Mutations in a nanobody designed against BioD

The target is the ATP-dependent dethiobiotin synthetase BioD from Enterobacterales.

Target sequence: MFKRFFITGTDTAVGKTVVSRALLQALAAEGKSVAGYKPVAKGSKETPDGLRNKDALILQSVSTLALPYDAVNPIALSEDESSVAHSSPINYGLLTDGLQRLSGQVDHVVVEGTGGWRSLMNDLRPLSEWVVQEQLPVLMVVGIQEGCINHALLTAQAIANDGLPLIGWVAKPH

Starting nanobody, numbered sequentially along the chain: QVQLQESGGGLVQAGGSLRLSCAASGSIEDYDGAGWYRQAPGKQREFVAISLFNLVLYAGSVKGRFTISRDNAKNTVYLQMNSLEPEDTAVYYCNVEDDDDDYWGQGTQVTVSA

Folding the sequences together gives this model.
């Protein structure tokens, strides 16, 4: 099993977090130490402790060590910040530092994307640019809907064109 | 909101078999994953098996002995447990999940005697 890999989807809300949770739990049940990592989260909600993202909280809960929230999710964007807007660029150094710290503490890190492979963050850049920088192997989650074969083929070609290994795909059985 | 009810637990001798059932009050096809977890006394709940899209994943301690399956027509998830060992003694919980939520049953006791 890869030490670190990235979970992408063919679109938003296709089951990425369910897959990430299951992989983390299965690895932990093999006796491995694991952490989930959501470098950028959209649609985060205000709480007394700050902005929190539901997917990141799930990843935090299934990590095998007690991680502070910001170790799991360094950049939490509110609904307003999640709109495509003229914002400062996302600091990729922050994302890389977080990933490296987790990698030093656990056997495996499951890195969960936001949206699809080319979904733009608030800085009008797709997070896939950071994934390429980090050279992460990619697992693709395919949302079952009309056109899903087309979405999967386009996503897979984009990953291959970016020079990253597509290590597998997950979709509902027919 | 789905409700889950496990059944099929009980007392069995080591080497025996049990089949657990988890009946859902609604369609299990609406969820991305359906799975089984267990909790032994004094221990944290641990993952056993999940059926998730085209993936089936098992805890290392149960691989080759346990099989998860679904009957979507009956809205039921099963766990076939073979070659049971005393270490398998626990309360077994059924779970279904999607990106937003997860739902849990109340559990069924499995006791494996030496």
């Amino acid at each position: 099993m890869f030490k670190r890999f990235f979970i992408t989807g063919t679109d938003t809300a296709v089951g990425k977090t369910v897959v990430s949770r299951a992989l983390l739990q299965a690895l932990a049940a093999e006796g491995k130490s694991v952490a989930g990592y959501k470098p950028v989260a959209k649609g985060s909600k205000e709480t007394p402790d700050g902005l929190r993202n539901k997917d990141a909280l799930i990843l935090q809960s299934v990590s095998t060590l007690a991680l502070p929230y910001d170790a799991v999710n360094p950049i939490a964007l509110s609904e307003d910040e999640s709109s495509v807007a003229h914002s400062s660029p996302i600091n990729y150094g922050l994302l890389t530092d977080g990933l490296q710290r987790l990698s030093g503490q656990v056997d495996h890190v499951v890195v969960e994307g936001t949206g699809g492979w080319r979904s733009l963050m608030n800085d009008l850049r797709p997070l896939s640019e950071w994934v390429v920088q980090e050279q992460l192997p990619v697992l693709m989650v395919v949302g079952i809907q009309e056109g899903c074969i087309n979405h999967a083929l386009l996503t897979a070609q984009a990953i291959a064109n970016d020079g990253l290994p597509l290590i597998g795909w997950v979709a509902k059985p027919h | 909101q789905v409700q889950l009810q496990e059944s099929g637990g009980g007392l069995v001798q080591a080497g025996g078999s049990l089949r657990l059932s988890c009946a859902a009050s609604g369609s299990i096809e609406d969820y991305d994953g359906a799975g089984w977890y267990r909790q032994a006394p004094g221990k944290q709940r641990e993952f056993v098996a999940i059926s998730l899209f085209n993936l089936v994943l098992y805890a290392g301690s149960v691989k080759g002995r346990f099989t998860i399956s679904r009957d979507n027509a009956k809205n039921t998830v099963y766990l076939q447990m073979n070659s049971l060992e005393p270490e398998d003694t626990a309360v077994y919980y059924c779970n279904v999940e999607d990106d937003d939520d997860d739902y849990w049953g109340q559990g069924t006791q499995v006791t494996v005697s030496a």

All structures and outcomes described here are computed predictions, plausible but untested by experiment.

The first trial makes A59->G + D99->N in the starting nanobody, which serves as the template, and the pair ranks worse. In the template, A59 in CDR2 grazes target A29, while D99 in CDR3 rests against target G15 and hydrogen-bonds to its backbone. Glycine may loosen CDR2, and neutral asparagine may be a poorer partner than aspartate for a backbone NH. The variant has no reliable modelled placement, however, and the two effects cannot be separated. Neither mutation is kept.

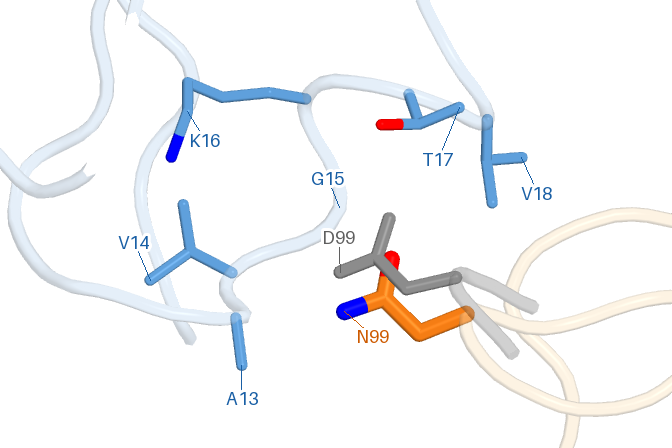
D99->N beside target residues A13 to V18, with the old side chain in gray, the new one in orange and the target in blue. Throughout, dashed lines are the polar contacts of just the one model drawn; the discussion ignores those that don't recur across predictions.

D102->A, in CDR3, is predicted to be harmless, ranking about level with the template. The aspartate forms a salt bridge with target R21, whereas alanine makes no lasting contact. The bridge apparently adds little in this setting, as can happen when pairing two charges only just repays the cost of taking them out of water. The template retains D102.

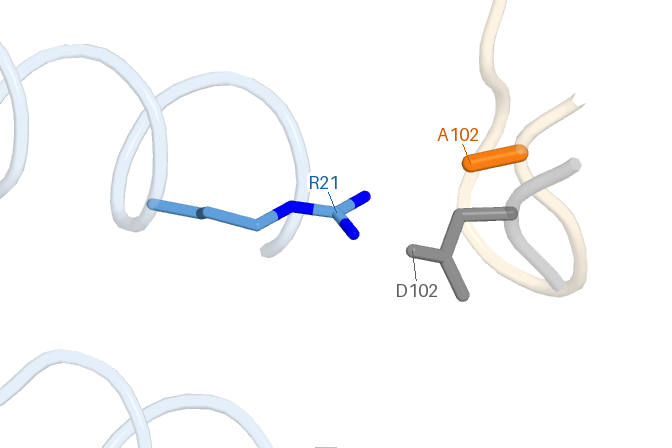
D102->A, shown with target R21.

With E97->Q, also in CDR3, the design comes out ahead in the prediction. Glutamate lies against target V18 and forms a salt bridge with R21. Glutamine keeps the V18 contact, packs along R21 and hydrogen-bonds to it. A neutral amide is probably easier to bury beside a valine, and the arginine still has binder D102 available as a charged partner. Q97 enters the template.

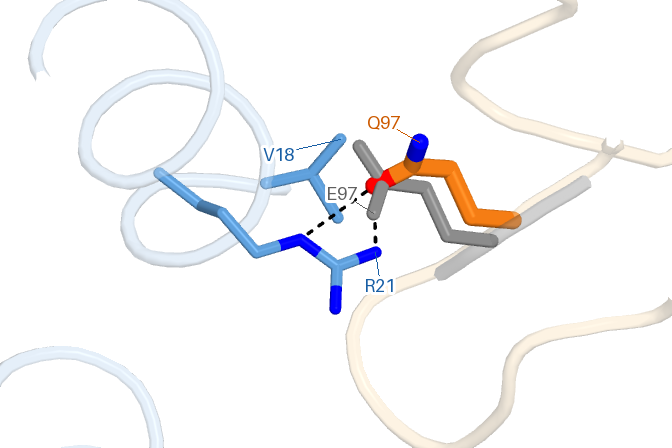
E97->Q with target V18 and R21.

The CDR2 mutation I50->V ranks lower. Isoleucine sits against target A22 on the face of a helix, but valine, one carbon smaller, hardly reaches it. Because alanine projects so little, the binder likely has to supply the bulk that closes the gap. I50 stays.

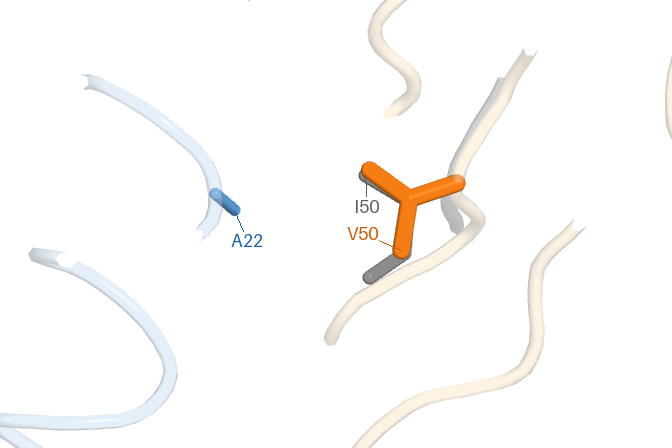
I50->V opposite target A22.

For N54->L, in CDR2, predicted binding is far weaker. N54 contacts target V170 and hydrogen-bonds to the backbone of A171 through both its own backbone and its side chain. Leucine is similar in size, but its side chain cannot form hydrogen bonds. Losing that polar anchor is a reasonable explanation, although the variant's position is too uncertain to confirm it. The template is unchanged.

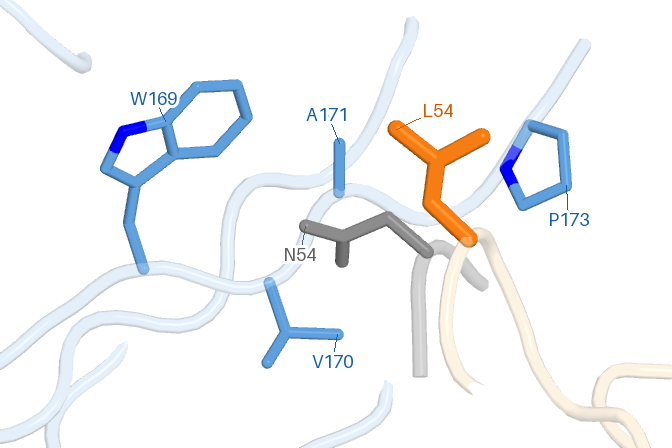
N54->L near target W169, V170 and A171.

The trial of D32->Y + L52->W ranks far worse. In the template, D32 in CDR1 touches target V18, and L52 in CDR2 fits against V18 and V19. Two large aromatic rings directed at the same turn of helix may crowd it and hold the proteins apart. No dependable complex emerges to show whether one ring or both are responsible, and the pair is dropped.

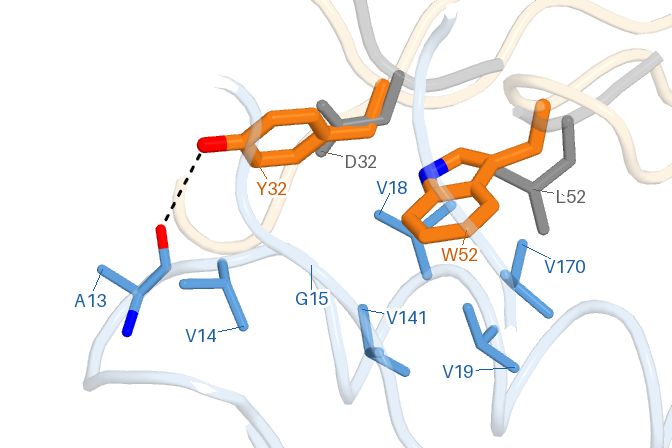
D32->Y + L52->W with target residues including V14, G15, V18 and V19.

I50->F comes out far behind in the prediction. Phenylalanine packs against target A22 just as isoleucine does, so the contacts alone do not explain the loss. Taken with the valine result, it suggests a space of closely defined size and shape, underfilled by valine and poorly matched by a broad, rigid ring. The template keeps isoleucine.

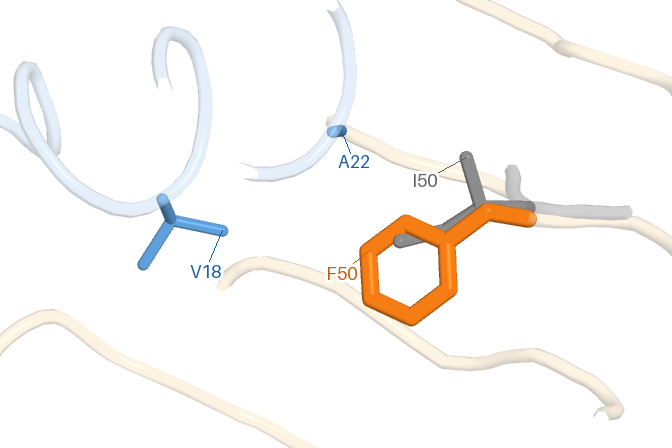
I50->F with target V18 and A22.

Within CDR2, L52->Y + N54->D is predicted to be very harmful. The new contacts are unknown, since the variant cannot be placed with confidence. Tyrosine brings bulk and a hydroxyl to where leucine meets target V18 and V19. Aspartate preserves the shape of asparagine but lacks its amide NH2, so it could not donate a side-chain hydrogen bond to the backbone of target A171. Either change could account for the result, and neither is carried forward.

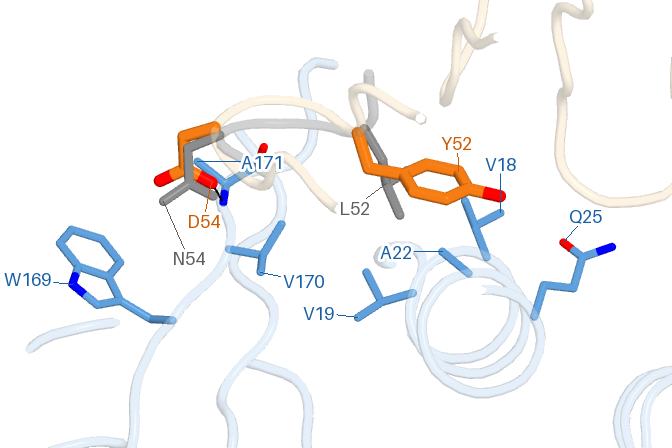
L52->Y + N54->D with target residues including V18, V19, V170 and A171.

On its own, L52->V ranks higher. Valine touches the same target residues as leucine, V18 and V19, so no new partner accounts for the gain. A compact side chain with fewer rotatable bonds may settle against the helix with less strain. That reading agrees with the poor showing of the pairs containing tryptophan or tyrosine here. V52 joins the template.

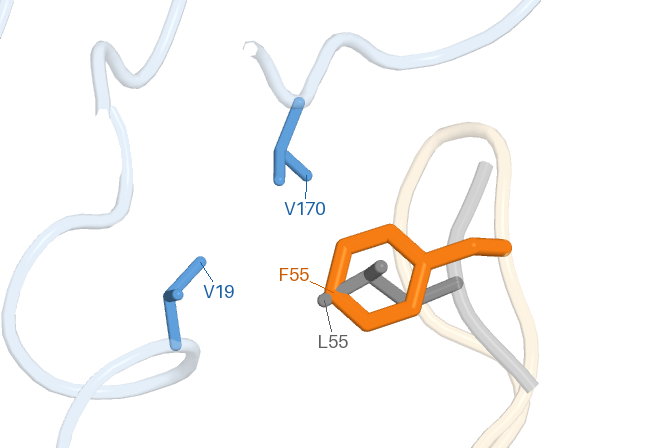
L52->V with target V18, V19 and A22.

In CDR1, E29->D + D32->M is predicted to be helpful. E29 makes a backbone hydrogen bond to target K172, whereas the shorter D29 forms a salt bridge with that lysine. At position 32, aspartate touches only target V18, while methionine spreads across V14, G15 and V18. A flexible, nonpolar chain plausibly suits this valine-rich patch better than a carboxylate, but the trial does not reveal how much each mutation contributes. Both are adopted.

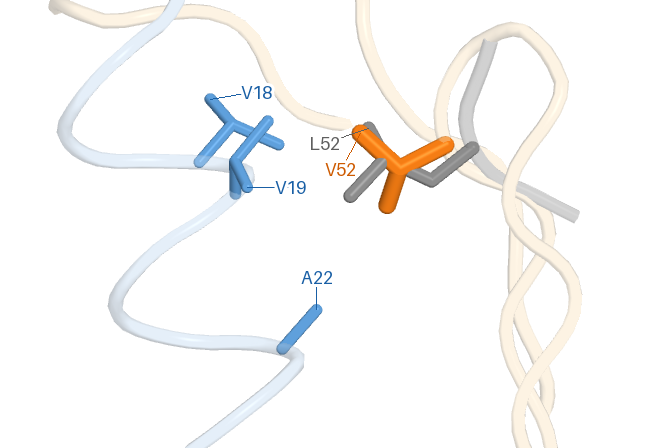
L52->V is replaced in this caption position by no other mutation.



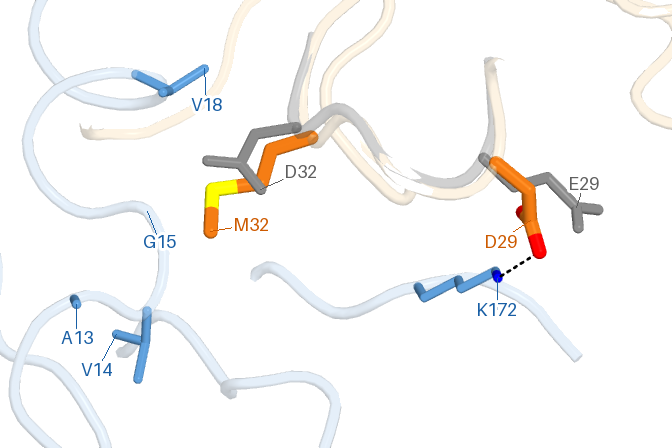
E29->D + D32->M with target A13, V14, G15, V18 and K172.

The combination M32->L + L57->S ranks far lower. In the template, M32 covers target V14, G15 and V18, and L57 in CDR2 lies across the helix residues A22, L23 and A26. Small, polar serine would probably leave that hydrophobic surface poorly covered, and branched leucine may lack the reach of methionine. Without a trustworthy model of the variant complex, both ideas remain conjecture. M32 and L57 stay.

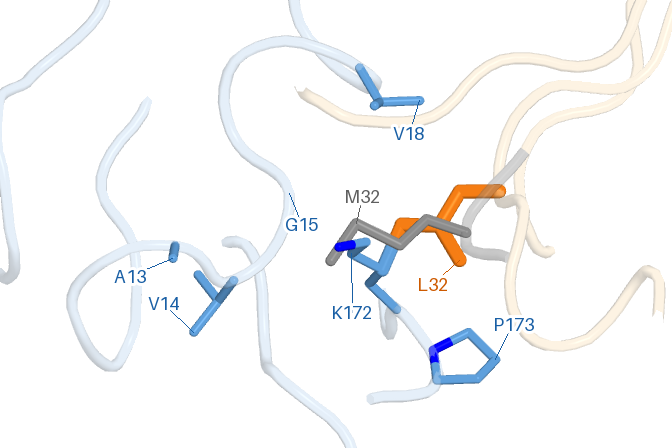
M32->L with target residues including V14, G15, V18 and K172.

With Y58->L + D98->Q, the design falls far behind in the prediction. Y58 in CDR2 has no persistent target contact, and its replacement only brushes target E30. D98 in CDR3 grazes target V18, a contact that glutamine loses. Elsewhere, binder F47 gains packing with target A29, and binder Q97 with target R21. These small shifts do not explain so large a drop; the original residues may instead help shape the nanobody's own loops. Both mutations are discarded.

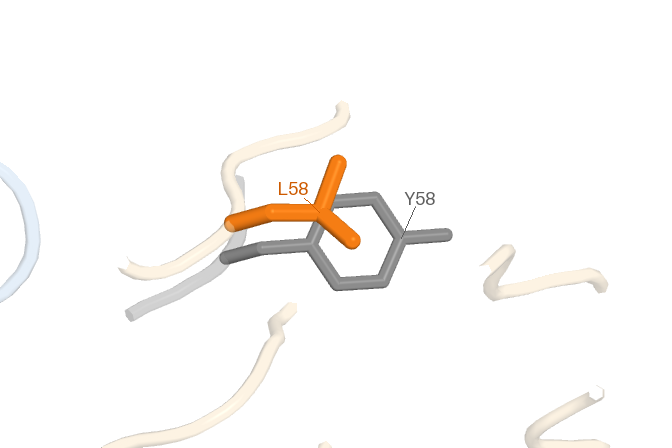
Y58->L, with no target residue near enough to be drawn.

Predicted binding is much weaker with M32->L + A59->V. Leucine retains the contact with target V18 but loses those that methionine makes with V14 and G15. Valine at 59 presses against target A29, which alanine only skims. Binder F47 also gains contact with A29, and the backbone of binder G60 gains a hydrogen bond to target E30. Lost coverage of the target loop may outweigh these additions. Both trials containing L32 fare badly, though neither tests it alone. The template stands.

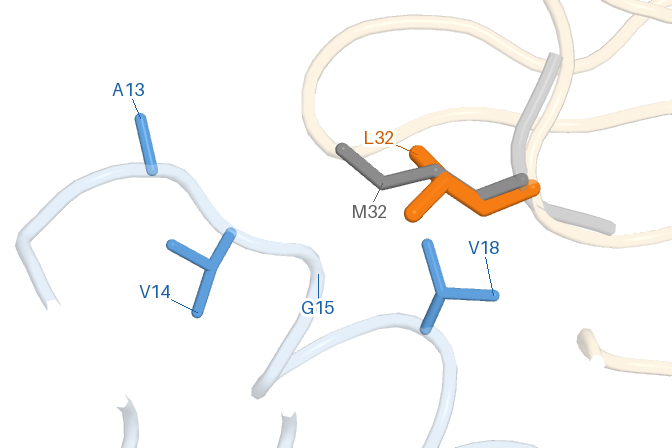
M32->L with target A13, V14, G15 and V18.

The pair I28->L + D102->E ranks better. Position 28 in CDR1 makes no sustained target contact with either side chain, and glutamate at 102 preserves the salt bridge to target R21. The new interaction lies elsewhere in CDR3, where the backbone of D99 hydrogen-bonds to target K54. The longer acid might let that loop shift while still reaching R21, or leucine might alter the nanobody's internal packing. Neither can be credited alone, and both are kept.

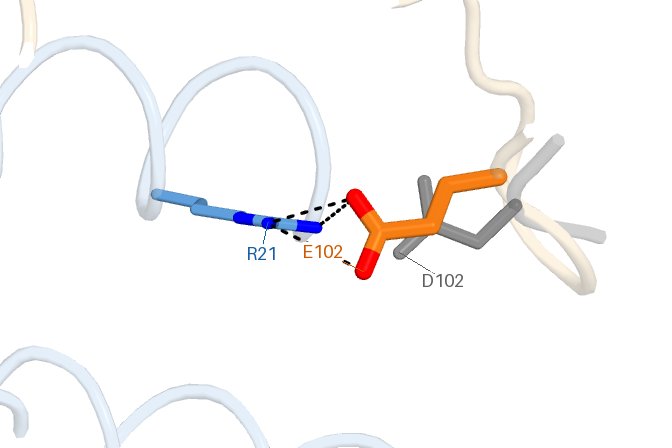
D102->E, shown with target R21.

The best design overall carries I28->L + E29->D + D32->M + L52->V + E97->Q + D102->E. It ranks far better than the starting nanobody, and its interface is predicted with confidence.

Final sequence: QVQLQESGGGLVQAGGSLRLSCAASGSLDDYMGAGWYRQAPGKQREFVAISVFNLVLYAGSVKGRFTISRDNAKNTVYLQMNSLEPEDTAVYYCNVQDDDDEYWGQGTQVTVSA

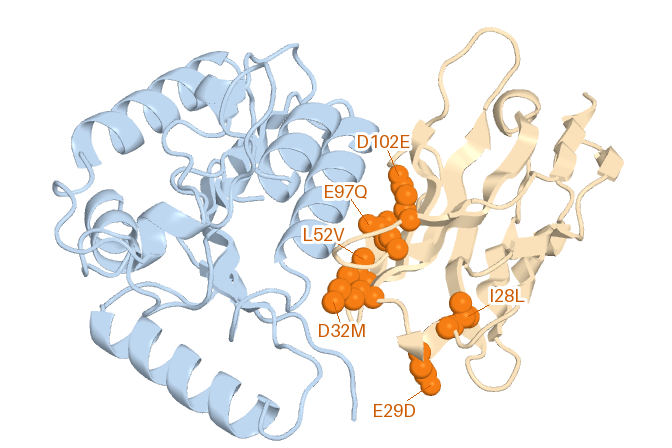
The whole final complex, with the target in pale blue, the binder in pale orange and the side chains that differ from the start as orange spheres.

Against this target, the predictions favor closely fitted nonpolar side chains along the helix face from V18 to A26. On the binder, that means a compact valine at 52 against target V18, isoleucine at 50 over A22, and leucine at 57 across A22, L23 and A26. Framework residues Y37 and F47, never varied, extend the contact to target Q25. Methionine at 32, favored together with aspartate at 29, reaches the adjoining target loop at V14 and G15.

At the target loop from V170 to K172, the favored design keeps binder N54 for its hydrogen bonds to the A171 backbone, flanked by the hydrophobic F53 and L55. Complementary charges surround these contacts: binder D29, K63, D100 and E102 pair with target K172, E30, K54 and R21, respectively. Not every salt bridge appears valuable, since the one at 102 can be removed with little effect and neutral glutamine is preferred at 97.

The predictions argue against shrinking or enlarging I50, replacing N54 with leucine, or putting phenylalanine at 55. Paired mutations add more tentative warnings against aromatic rings at 32 and 52, leucine at 32, serine at 57, and changes to Y58 and D98, even though those two scarcely meet the target.